# A Greasy Patch Between Opposite Charges: Designing a Nanobody Interface

The target is an ArnR1-like winged helix-turn-helix domain-containing protein from Nitrososphaeria, and the binder is a nanobody. The site poses a mixed chemical problem. Target residues Met11, Leu24, Phe28 and Tyr69 offer nonpolar surface, but acidic Asp7, Glu14 and Asp74 lie near part of it, and basic Arg20 and Arg27 lie near another. A binder must cover the greasy surface without stranding charges or wasting polar groups.

Every structure and every verdict on binding here was computed; nothing was measured. Residues are numbered sequentially along each chain, not by an antibody scheme.

Target sequence: MEYTPLDIIAMILETLNFKRGRILLNRFLPPDQLQNYLTVLQENRMLVYEEEKQTYKTTDKGMYFLQIYNQVGDLVAPTGI

Starting nanobody, the first running best: QVQLVESGGGSVQAGGSLRLSCAASGQILSNYTFGWFRQAPGKEREGVAALHKRFRLTYYADSVKGRFTVSLDNAKNTVYLQMNSLKPEDTALYYCAAGKGLKGLELPPEDYDYWGQGTQVTVSA

In silico complex, binder last:
Amino acid sequence: MEYTPLDIIAMILETLNFKRGRILLNRFLPPDQLQNYLTVLQENRMLVYEEEKQTYKTTDKGMYFLQIYNQVGDLVAPTGI
Amino acid sequence: QVQLVESGGGSVQAGGSLRLSCAASGQILSNYTFGWFRQAPGKEREGVAALHKRFRLTYYADSVKGRFTVSLDNAKNTVYLQMNSLKPEDTALYYCAAGKGLKGLELPPEDYDYWGQGTQVTVSA
Repeated sequence: MEYTPLDIIAMILETLNFKRGRILLNRFLPPDQLQNYLTVLQENRMLVYEEEKQTYKTTDKGMYFLQIYNQVGDLVAPTGI
Repeated sequence: QVQLVESGGGSVQAGGSLRLSCAASGQILSNYTFGWFRQAPGKEREGVAALHKRFRLTYYADSVKGRFTVSLDNAKNTVYLQMNSLKPEDTALYYCAAGKGLKGLELPPEDYDYWGQGTQVTVSA
């Protein structure tokens, strides 16, 4: 199944704050492609790397994107169509 | 609020197959992970398989990989667990569960908010 760039961004923003999130993403996204998305998301301040925890954190901008993405997804995916 | 009702449990001989159903009712949102869990008497509940509705990502415990398949029928709001090549150690009470987002995909029970009552599966030698 092929995902849109917006789908991939949403998956990344939802999963990278989980201990096993990168492992999950690497099952369908090559490591170099994942790194390219991570770079773009950090440049756009949707994601930040927290050096002291050695983990990524989704910013307020990233959370706002997720809110809109999920609301649109729920609107265009009605039950029974 | 989401309500989950499992069905399809029963008794089969080893090597047989069963298909469990989990009918979801209430408001179903696409950003939910559905998980199948099981608990045998005297054992801890363990995760079996999961499916995230929107992204169609799946996860299987090592003990069932290759034998069980989780799937979704959107029109019926029903999640299935197809269980093939059943073994006596698969005997358990099977639960359907649902949790918001992707964090439940690797089957941590604490990330699931809604649980069914369970359906019994018994596999005889």

In the starting model, the binder's first loop (CDR1) met Asp74 and Glu14, its second (CDR2) lay along Tyr3, Met11 and Tyr69, and its third (CDR3) ran from Met11 to Arg20.

## 1. Phe55 and Tyr59

The first design put isoleucine in place of Phe55 and glutamine in place of Tyr59, both in CDR2. Phe55 packed against the target's Asp7, Met11 and Tyr69, and its backbone hydrogen-bonded to Tyr3. Tyr59 made only slight contact with Arg27. The double variant should bind the target less tightly than the running best, which therefore stayed unchanged. The model gave no reliable placement for either new side chain. Isoleucine offers less surface than phenylalanine, a possible reason, but the two mutations cannot be separated.

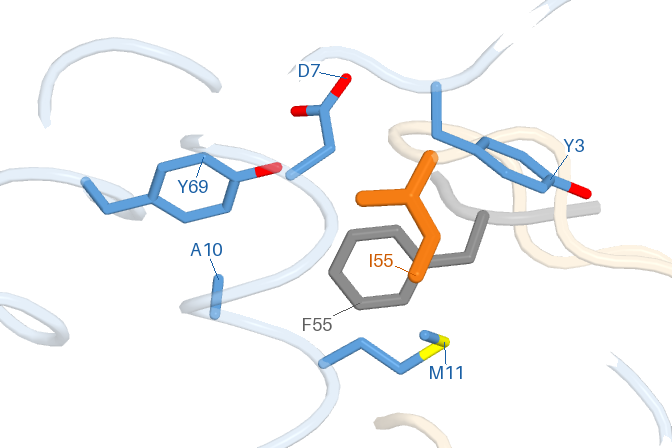
Isoleucine in place of Phe55, with the old side chain gray, the new one orange and target residues Tyr3, Asp7, Ala10, Met11 and Tyr69 blue. Each close-up shows one of several predicted models, with close polar atoms joined by dashes; the text counts only contacts that most of the models share.

## 2. Phe55 again

This design carried a single mutation, alanine in place of Phe55, at the same contact with Asp7, Met11 and Tyr69. Computationally, the binder carrying it bound unfavorably compared with the running best, and the mutation was dropped. Alanine's position was not predicted with confidence. Its very small side chain probably left nonpolar target surface uncovered.

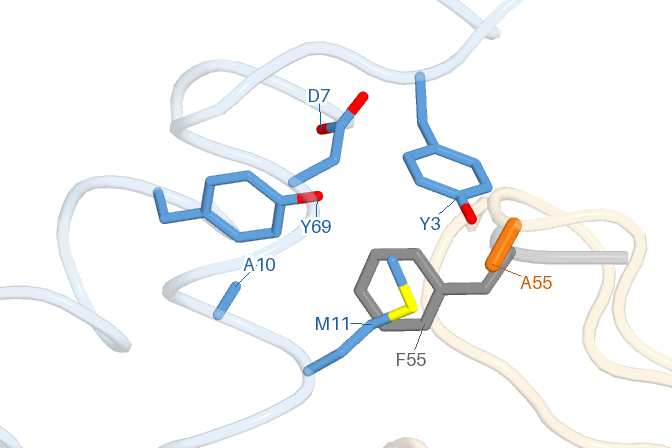
Alanine in place of Phe55, near target residues Tyr3, Asp7, Ala10, Met11 and Tyr69.

## 3. Gly101 and Leu102

Attention moved to CDR3, with proline in place of Gly101 and isoleucine in place of Leu102. Gly101 only grazed the target's Glu14, while Leu102 packed on Met11, Glu14 and Thr15. From what the model says, the pair likely diminishes binding, and by a large margin; the running best stood. Neither new residue could be placed dependably. Proline restricts the backbone, which may have disturbed the loop, though isoleucine's share is unknown.

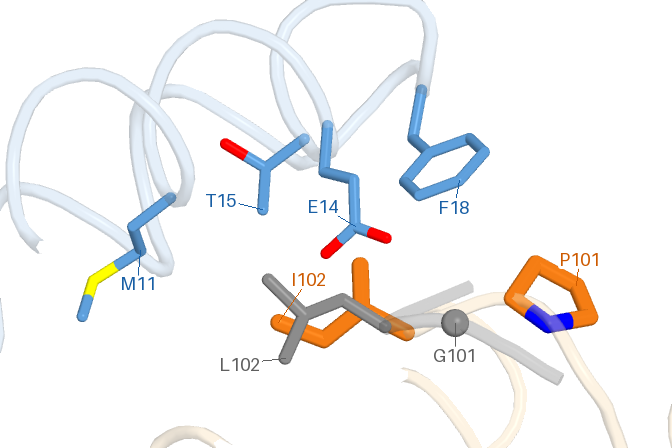
Proline in place of Gly101 and isoleucine in place of Leu102, near target residues Met11, Glu14, Thr15 and Phe18.

## 4. Leu29 and Leu102

The next design combined glutamine in place of Leu29, in CDR1, with histidine in place of Leu102. Leu29 packed on the target's Asp74, and Leu102 held its place over Met11, Glu14 and Thr15. These mutations, when placed in the running best, strongly and unfavorably shifted predicted binding to the target, so neither was carried forward. With no trustworthy position for either side chain, the contacts do not explain the result or divide the blame.

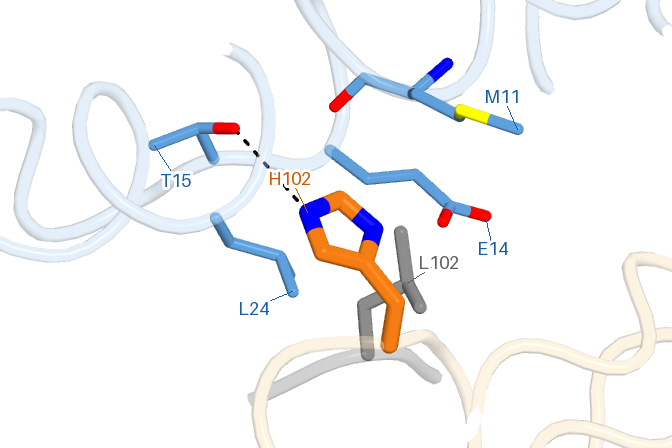
Histidine in place of Leu102, near target residues Met11, Glu14, Thr15 and Leu24.

## 5. Glu106 and Pro108

Here leucine went in place of Glu106 and glutamate in place of Pro108, both in CDR3. Glu106 packed on the target's Arg20 and formed a salt bridge with it; Pro108 had no lasting contact. If both mutations are applied to the binder, binding is predicted to go up, and the pair became the new running best. Leu106 packed on Phe18, Arg20 and Leu24, while Glu108 formed a salt bridge with Arg20. The likely benefit is that the acid was kept near Arg20 while nonpolar contact was added, although the two mutations were never tested apart.

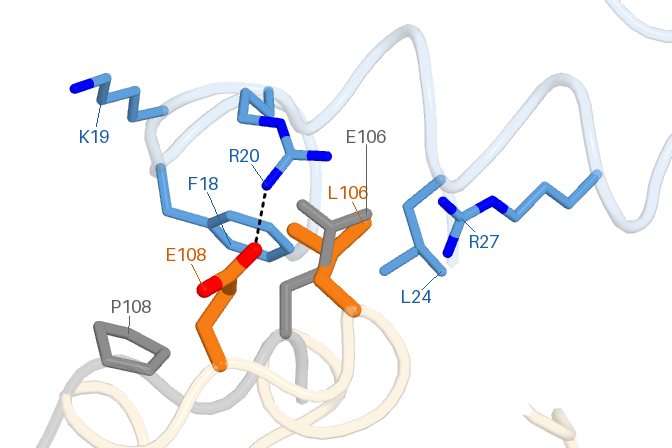
Leucine in place of Glu106 and glutamate in place of Pro108, near target residues Phe18, Lys19, Arg20, Leu24 and Arg27.

## 6. Phe55 to a flexible side chain

This design had methionine in place of Phe55, which at this stage packed on the target's Tyr3, Asp7, Met11 and Tyr69. Taken alone, the variant may well bind the target more tightly than the running best, by the model's estimate, and it was carried forward. Met55 still packed on Met11 and Tyr69 and kept the backbone hydrogen bond to Tyr3. Nearby, Arg54 lost its salt bridge with Asp74, while Ser30 gained contacts with Gly73 and Asp74. Methionine is nonpolar and flexible, which may have helped it settle, but the contact changes alone do not account for the gain.

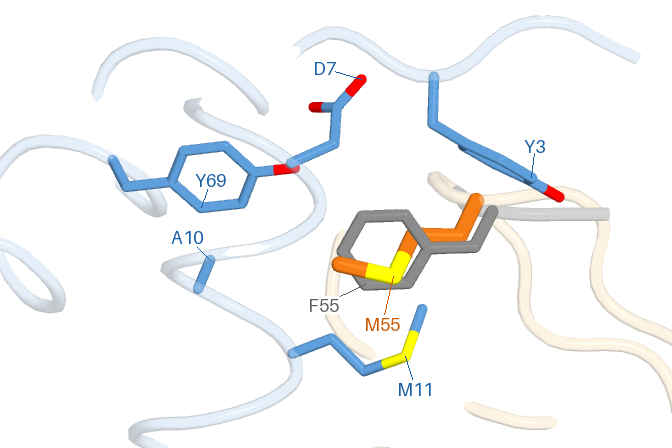
Methionine in place of Phe55, near target residues Tyr3, Asp7, Ala10, Met11 and Tyr69.

## 7. Leu102 to a charged side chain

Lysine was placed in place of Leu102, which packed on the target's Met11, Glu14 and Thr15 and made a backbone hydrogen bond to Glu14. The variant should bind the target far less tightly than the running best, according to the prediction, and it was set aside. The model did not settle on a position for Lys102. Glu14 might seem an inviting partner, but placing a charge beside nonpolar Met11 probably carried a cost.

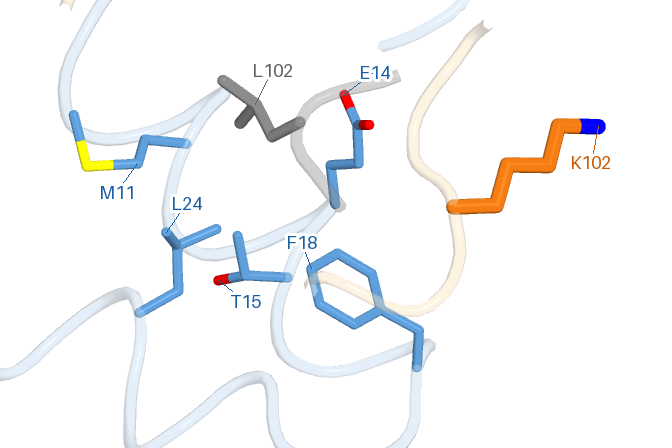
Lysine in place of Leu102, laid onto the earlier design's pose, near target residues Met11, Glu14, Thr15, Phe18 and Leu24.

## 8. Arg54 and Tyr59

Two CDR2 mutations came together: tyrosine in place of Arg54 and tryptophan in place of Tyr59. Arg54 packed on the target's Tyr69 and Gly73 and hydrogen-bonded to Tyr69, and Tyr59 packed on Arg27. Computationally, the binder carrying both bound unfavorably compared with the running best, which was retained. Tyr54 still packed on Tyr69 and Gly73 but made no hydrogen bond, and Trp59 reached Phe28 as well as Arg27. The loss of arginine's polar contacts and positive charge may have outweighed the added aromatic surface.

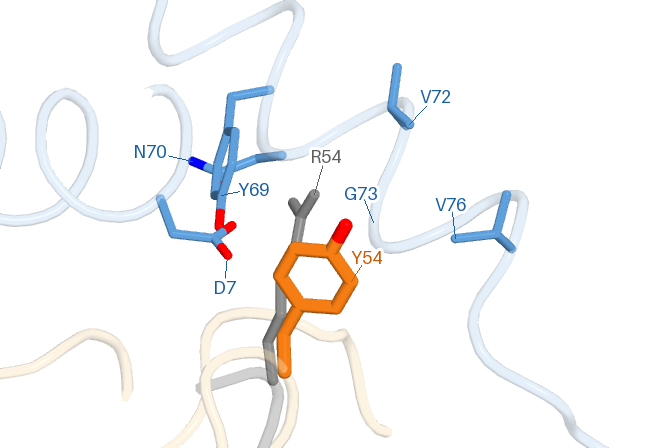
Tyrosine in place of Arg54, near target residues Asp7, Tyr69, Asn70, Val72, Gly73 and Val76.

## 9. Leu102 and Leu106

Phenylalanine replaced Leu102 and alanine replaced Leu106. Leu102 lay on the target's Met11, Glu14 and Thr15, and Leu106 on Arg20 and Leu24. From what the model says, the pair likely enhances binding, and it became the running best. Phe102 packed on Ala10, Met11, Glu14 and Tyr69. Ala106 still touched Arg20 and Leu24, and its backbone hydrogen-bonded to Arg27. Arg54 also gained a salt bridge with Asp7. The wider reach of the aromatic ring is a plausible cause, but this design alone could not assign credit.

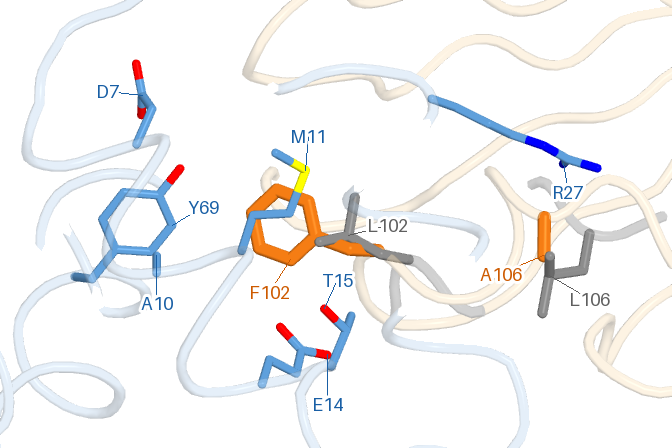
Phenylalanine in place of Leu102 and alanine in place of Leu106, near target residues Asp7, Ala10, Met11, Glu14, Thr15, Arg27 and Tyr69.

## 10. Phe102 on its own

This design isolated one half of that pair by putting leucine in place of Phe102 while leaving Ala106 alone. Phe102 packed on the target's Ala10, Met11, Glu14 and Tyr69. Leucine, when placed in the running best, strongly and unfavorably shifted predicted binding to the target, and Phe102 remained. Leu102 returned to Met11, Glu14 and Thr15, losing Ala10 and Tyr69, and Arg54 lost its salt bridge with Asp7. With Ala106 present, the larger aromatic side chain thus seems to matter, probably through its broader contact.

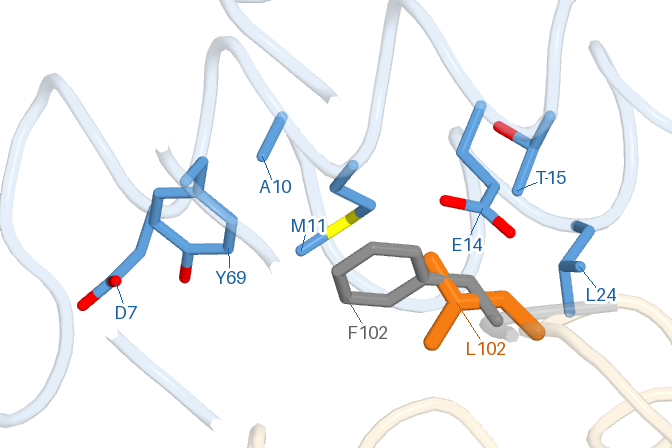
Leucine in place of Phe102, near target residues Asp7, Ala10, Met11, Glu14, Thr15, Leu24 and Tyr69.

## 11. Tyr59 and Gly101

Phenylalanine went in place of Tyr59 and methionine in place of Gly101. Tyr59 hydrogen-bonded to the target's Arg27 and packed on Arg27 and Phe28; Gly101 brushed Glu14. If both mutations are applied to the binder, binding is predicted to go down sharply, so the running best did not change. Phe59 kept only the packing on Arg27, Met101 packed on Glu14, Tyr69 and Asn70, and the whole pose shifted. Phenylalanine lacks the hydroxyl of tyrosine, which may explain part of the loss, but Met101 could equally have caused the shift.

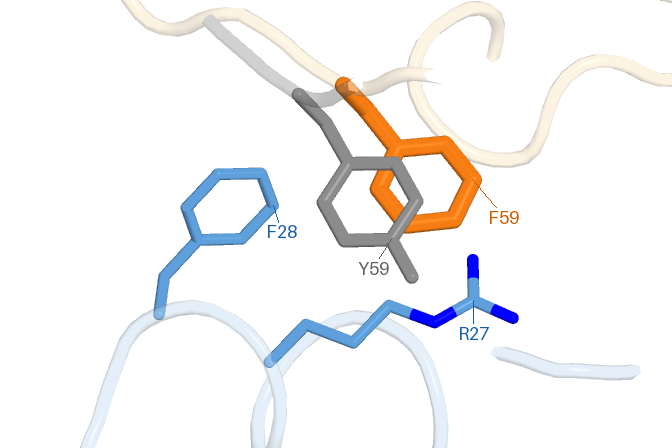
Phenylalanine in place of Tyr59, near target residues Arg27 and Phe28.

## 12. Leu107

Arginine was tried in place of Leu107, a CDR3 residue in marginal contact with the target's Arg27. Taken alone, the variant may well bind the target far less tightly than the running best, in the model's view, and it was not adopted. Arg107 found no lasting contact, and neighboring Leu105 lost its backbone hydrogen bond to Arg27. Repulsion between like charges near Arg27 is the likely reason.

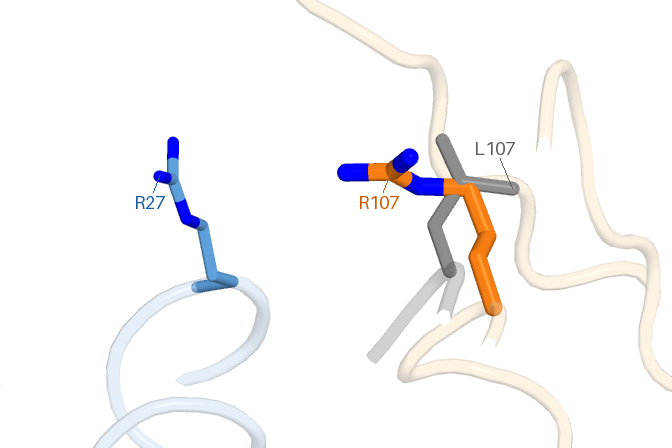
Arginine in place of Leu107, near target residue Arg27.

## 13. Leu57 and Phe102

This design joined methionine in place of Leu57 with serine in place of Phe102. Leu57 packed on the target's Tyr3 and Phe28, and Phe102 covered Ala10, Met11, Glu14 and Tyr69. The double variant should bind the target about as well as the running best, by prediction; with no gain, it was not carried forward. Met57 added contact with Met11, and Ser102 exchanged the packing for hydrogen bonds to Glu14. Those polar contacts, together with Met57, may have offset the lost aromatic surface.

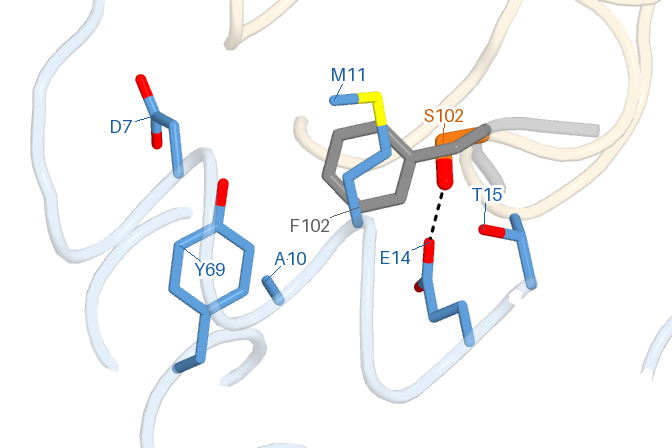
Serine in place of Phe102, near target residues Asp7, Ala10, Met11, Glu14, Thr15 and Tyr69.

## 14. Phe102 and Glu110

Leucine in place of Phe102 returned, now with arginine in place of Glu110. Phe102 made its usual contacts with the target's Ala10, Met11, Glu14 and Tyr69, while Glu110 formed salt bridges with Lys19 and Arg20. Computationally, the binder carrying both bound far less favorably than the running best, and both mutations were discarded. Leu102 kept only Met11 and Glu14, and Arg110 sat close to Arg20. Like charges there should repel, but leucine had already been predicted to be very costly alone, so the arginine's own effect is unresolved.

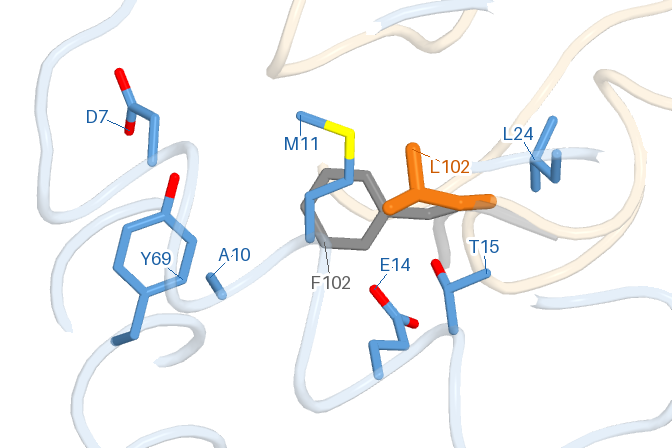
Leucine in place of Phe102, near target residues Asp7, Ala10, Met11, Glu14, Thr15, Leu24 and Tyr69.

## 15. Leu29

Lysine was placed in place of Leu29, which packed on the target's Asp74. From what the model says, this mutation likely enhances binding, and it entered the running best. Lys29 packed on the same aspartate. A positive charge near a negative one is the probable advantage, although the model showed no distinct salt bridge.

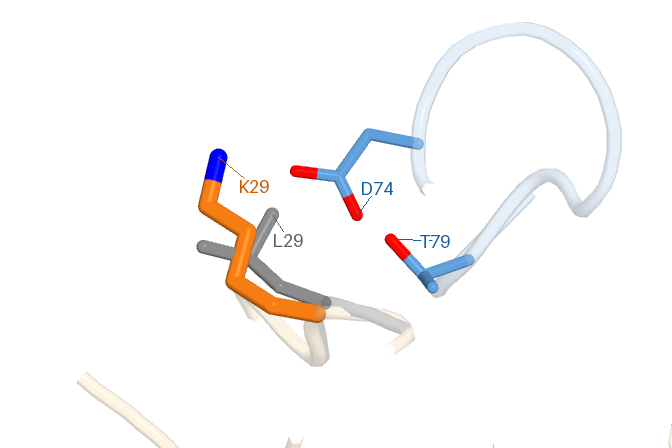
Lysine in place of Leu29, near target residues Asp74 and Thr79.

## 16. Gly26

Alanine went in place of Gly26, a CDR1 residue that only skimmed the target's Gly80. The mutation, when placed in the running best, unfavorably shifted predicted binding to the target, and glycine stayed. Ala26 had no steady contact, and Arg54 lost a hydrogen bond to Tyr69. These small changes do not clearly explain the result.

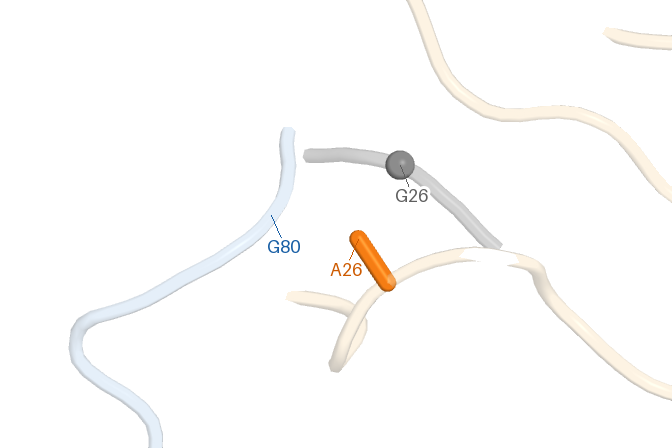
Alanine in place of Gly26, near target residue Gly80.

## 17. Met55 back to an aromatic

Phenylalanine was put back in place of Met55, which by now packed on the target's Tyr3 and Asp7. If this mutation is applied to the binder, binding is predicted to go down by a wide margin, and Met55 was kept. Phe55 actually gained packing on Met11 and a backbone hydrogen bond to Tyr3. Elsewhere, however, Lys29 lost Asp74, Ser30 lost Gly73 and Asn31 lost Asn70. The bulkier, more rigid ring may have fitted only at the expense of CDR1.

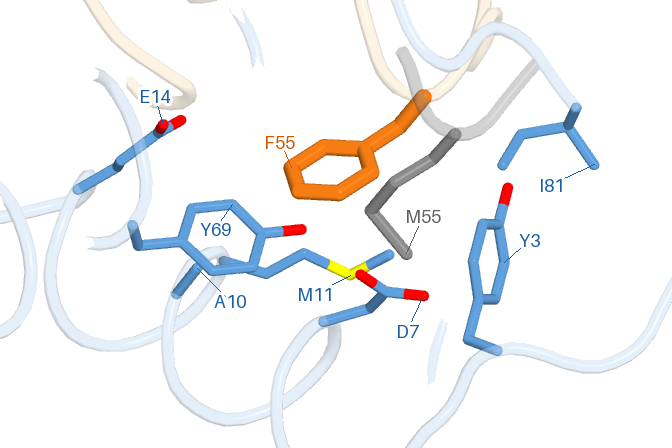
Phenylalanine in place of Met55, near target residues Tyr3, Asp7, Ala10, Met11, Glu14, Tyr69 and Ile81.

## 18. Leu57 and Tyr59

Isoleucine in place of Leu57 was paired with leucine in place of Tyr59. Leu57 packed on the target's Tyr3 and Phe28; Tyr59 packed on Arg27 and Phe28 and hydrogen-bonded to Arg27. Taken together, the mutations may well make the binder far weaker than the running best, as modelled, and neither was retained. Both new side chains kept the packing, but the hydrogen bond from position 59 vanished, as did the backbone bonds from Leu105 and Ala106 to Arg27. Leucine cannot replace tyrosine's polar contact, a likely part of the loss.

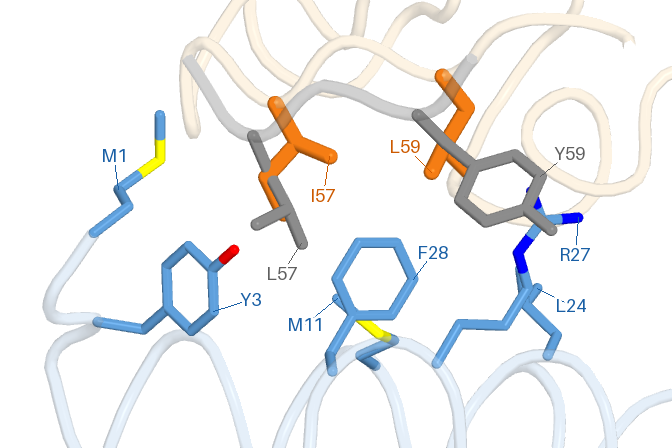
Isoleucine in place of Leu57 and leucine in place of Tyr59, near target residues Met1, Tyr3, Met11, Leu24, Arg27 and Phe28.

## 19. Gly101 and Ala106

The last design placed lysine in place of Gly101 and methionine in place of Ala106. Gly101 lightly touched the target's Glu14, while Ala106 packed on Arg20 and made a backbone hydrogen bond to Arg27. The double variant should bind the target much less tightly than the running best, the model indicated, so it was rejected. Lys101 packed on Glu14 and Met106 on Arg20, Leu24 and Arg27, but Phe102 lost Ala10 and Tyr69, and Lys29 lost Asp74. The added bulk may have displaced better contacts; which mutation did so is unclear.

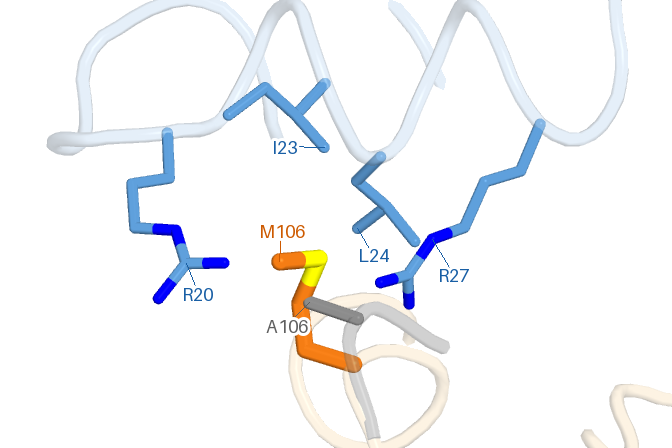
Methionine in place of Ala106, near target residues Arg20, Ile23, Leu24 and Arg27.

## The final design

The overall best was the design reached with lysine at position 29. Relative to the start it carried Lys29, Met55, Phe102, Ala106 and Glu108. It was predicted to bind far better than the starting nanobody, though confidence in its modelled interface was only moderate.

Final nanobody: QVQLVESGGGSVQAGGSLRLSCAASGQIKSNYTFGWFRQAPGKEREGVAALHKRMRLTYYADSVKGRFTVSLDNAKNTVYLQMNSLKPEDTALYYCAAGKGFKGLALEPEDYDYWGQGTQVTVSA

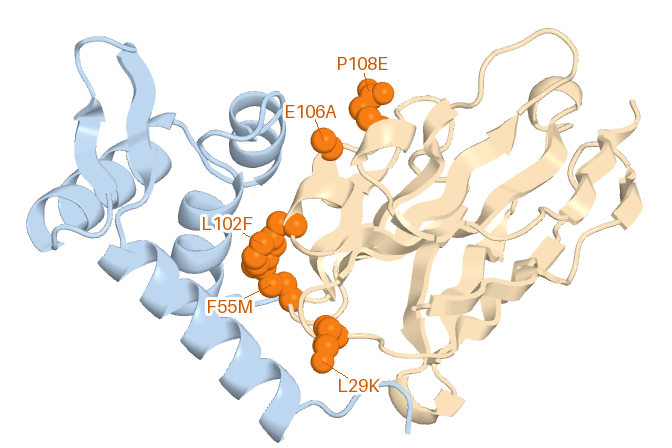
The whole final complex, with the target pale blue, the binder pale orange and the side chains that differ from the start shown as orange spheres.

## What this target wants from a binder

The predictions favor a flexible, nonpolar side chain at binder position 55, beside the target's Tyr3 and Asp7. Methionine surpassed phenylalanine in two backgrounds, and alanine fell short of phenylalanine. At position 102, over Ala10, Met11, Glu14 and Tyr69, they favor phenylalanine over leucine, and lysine fared badly in the earlier leucine background. Serine is a real exception: paired with Met57, it held level, perhaps through its hydrogen bonds to Glu14.

Charge should match its surroundings. Lysine at 29 suits Asp74, and arginine at 54 can reach Asp7 and Tyr69, though its replacement was tested only alongside another mutation. Acids at 108 and 110 suit the area around Arg20, while an added arginine at 107 near Arg27 was predicted to be very costly. Tyrosine at 59 appears useful for both packing and hydrogen bonding to Arg27, but every test of it included a second mutation.

Small residues also deserve respect. Alanine at 26 was unfavorable, and each replacement of Gly101 accompanied a large predicted loss, always with a partner that may share the blame. Alanine works at 106 in the final design, although its separate contribution is unknown. The broad lesson is to cover the nonpolar center, match charges at its edges, and avoid gaining one contact at the expense of the neighboring loops.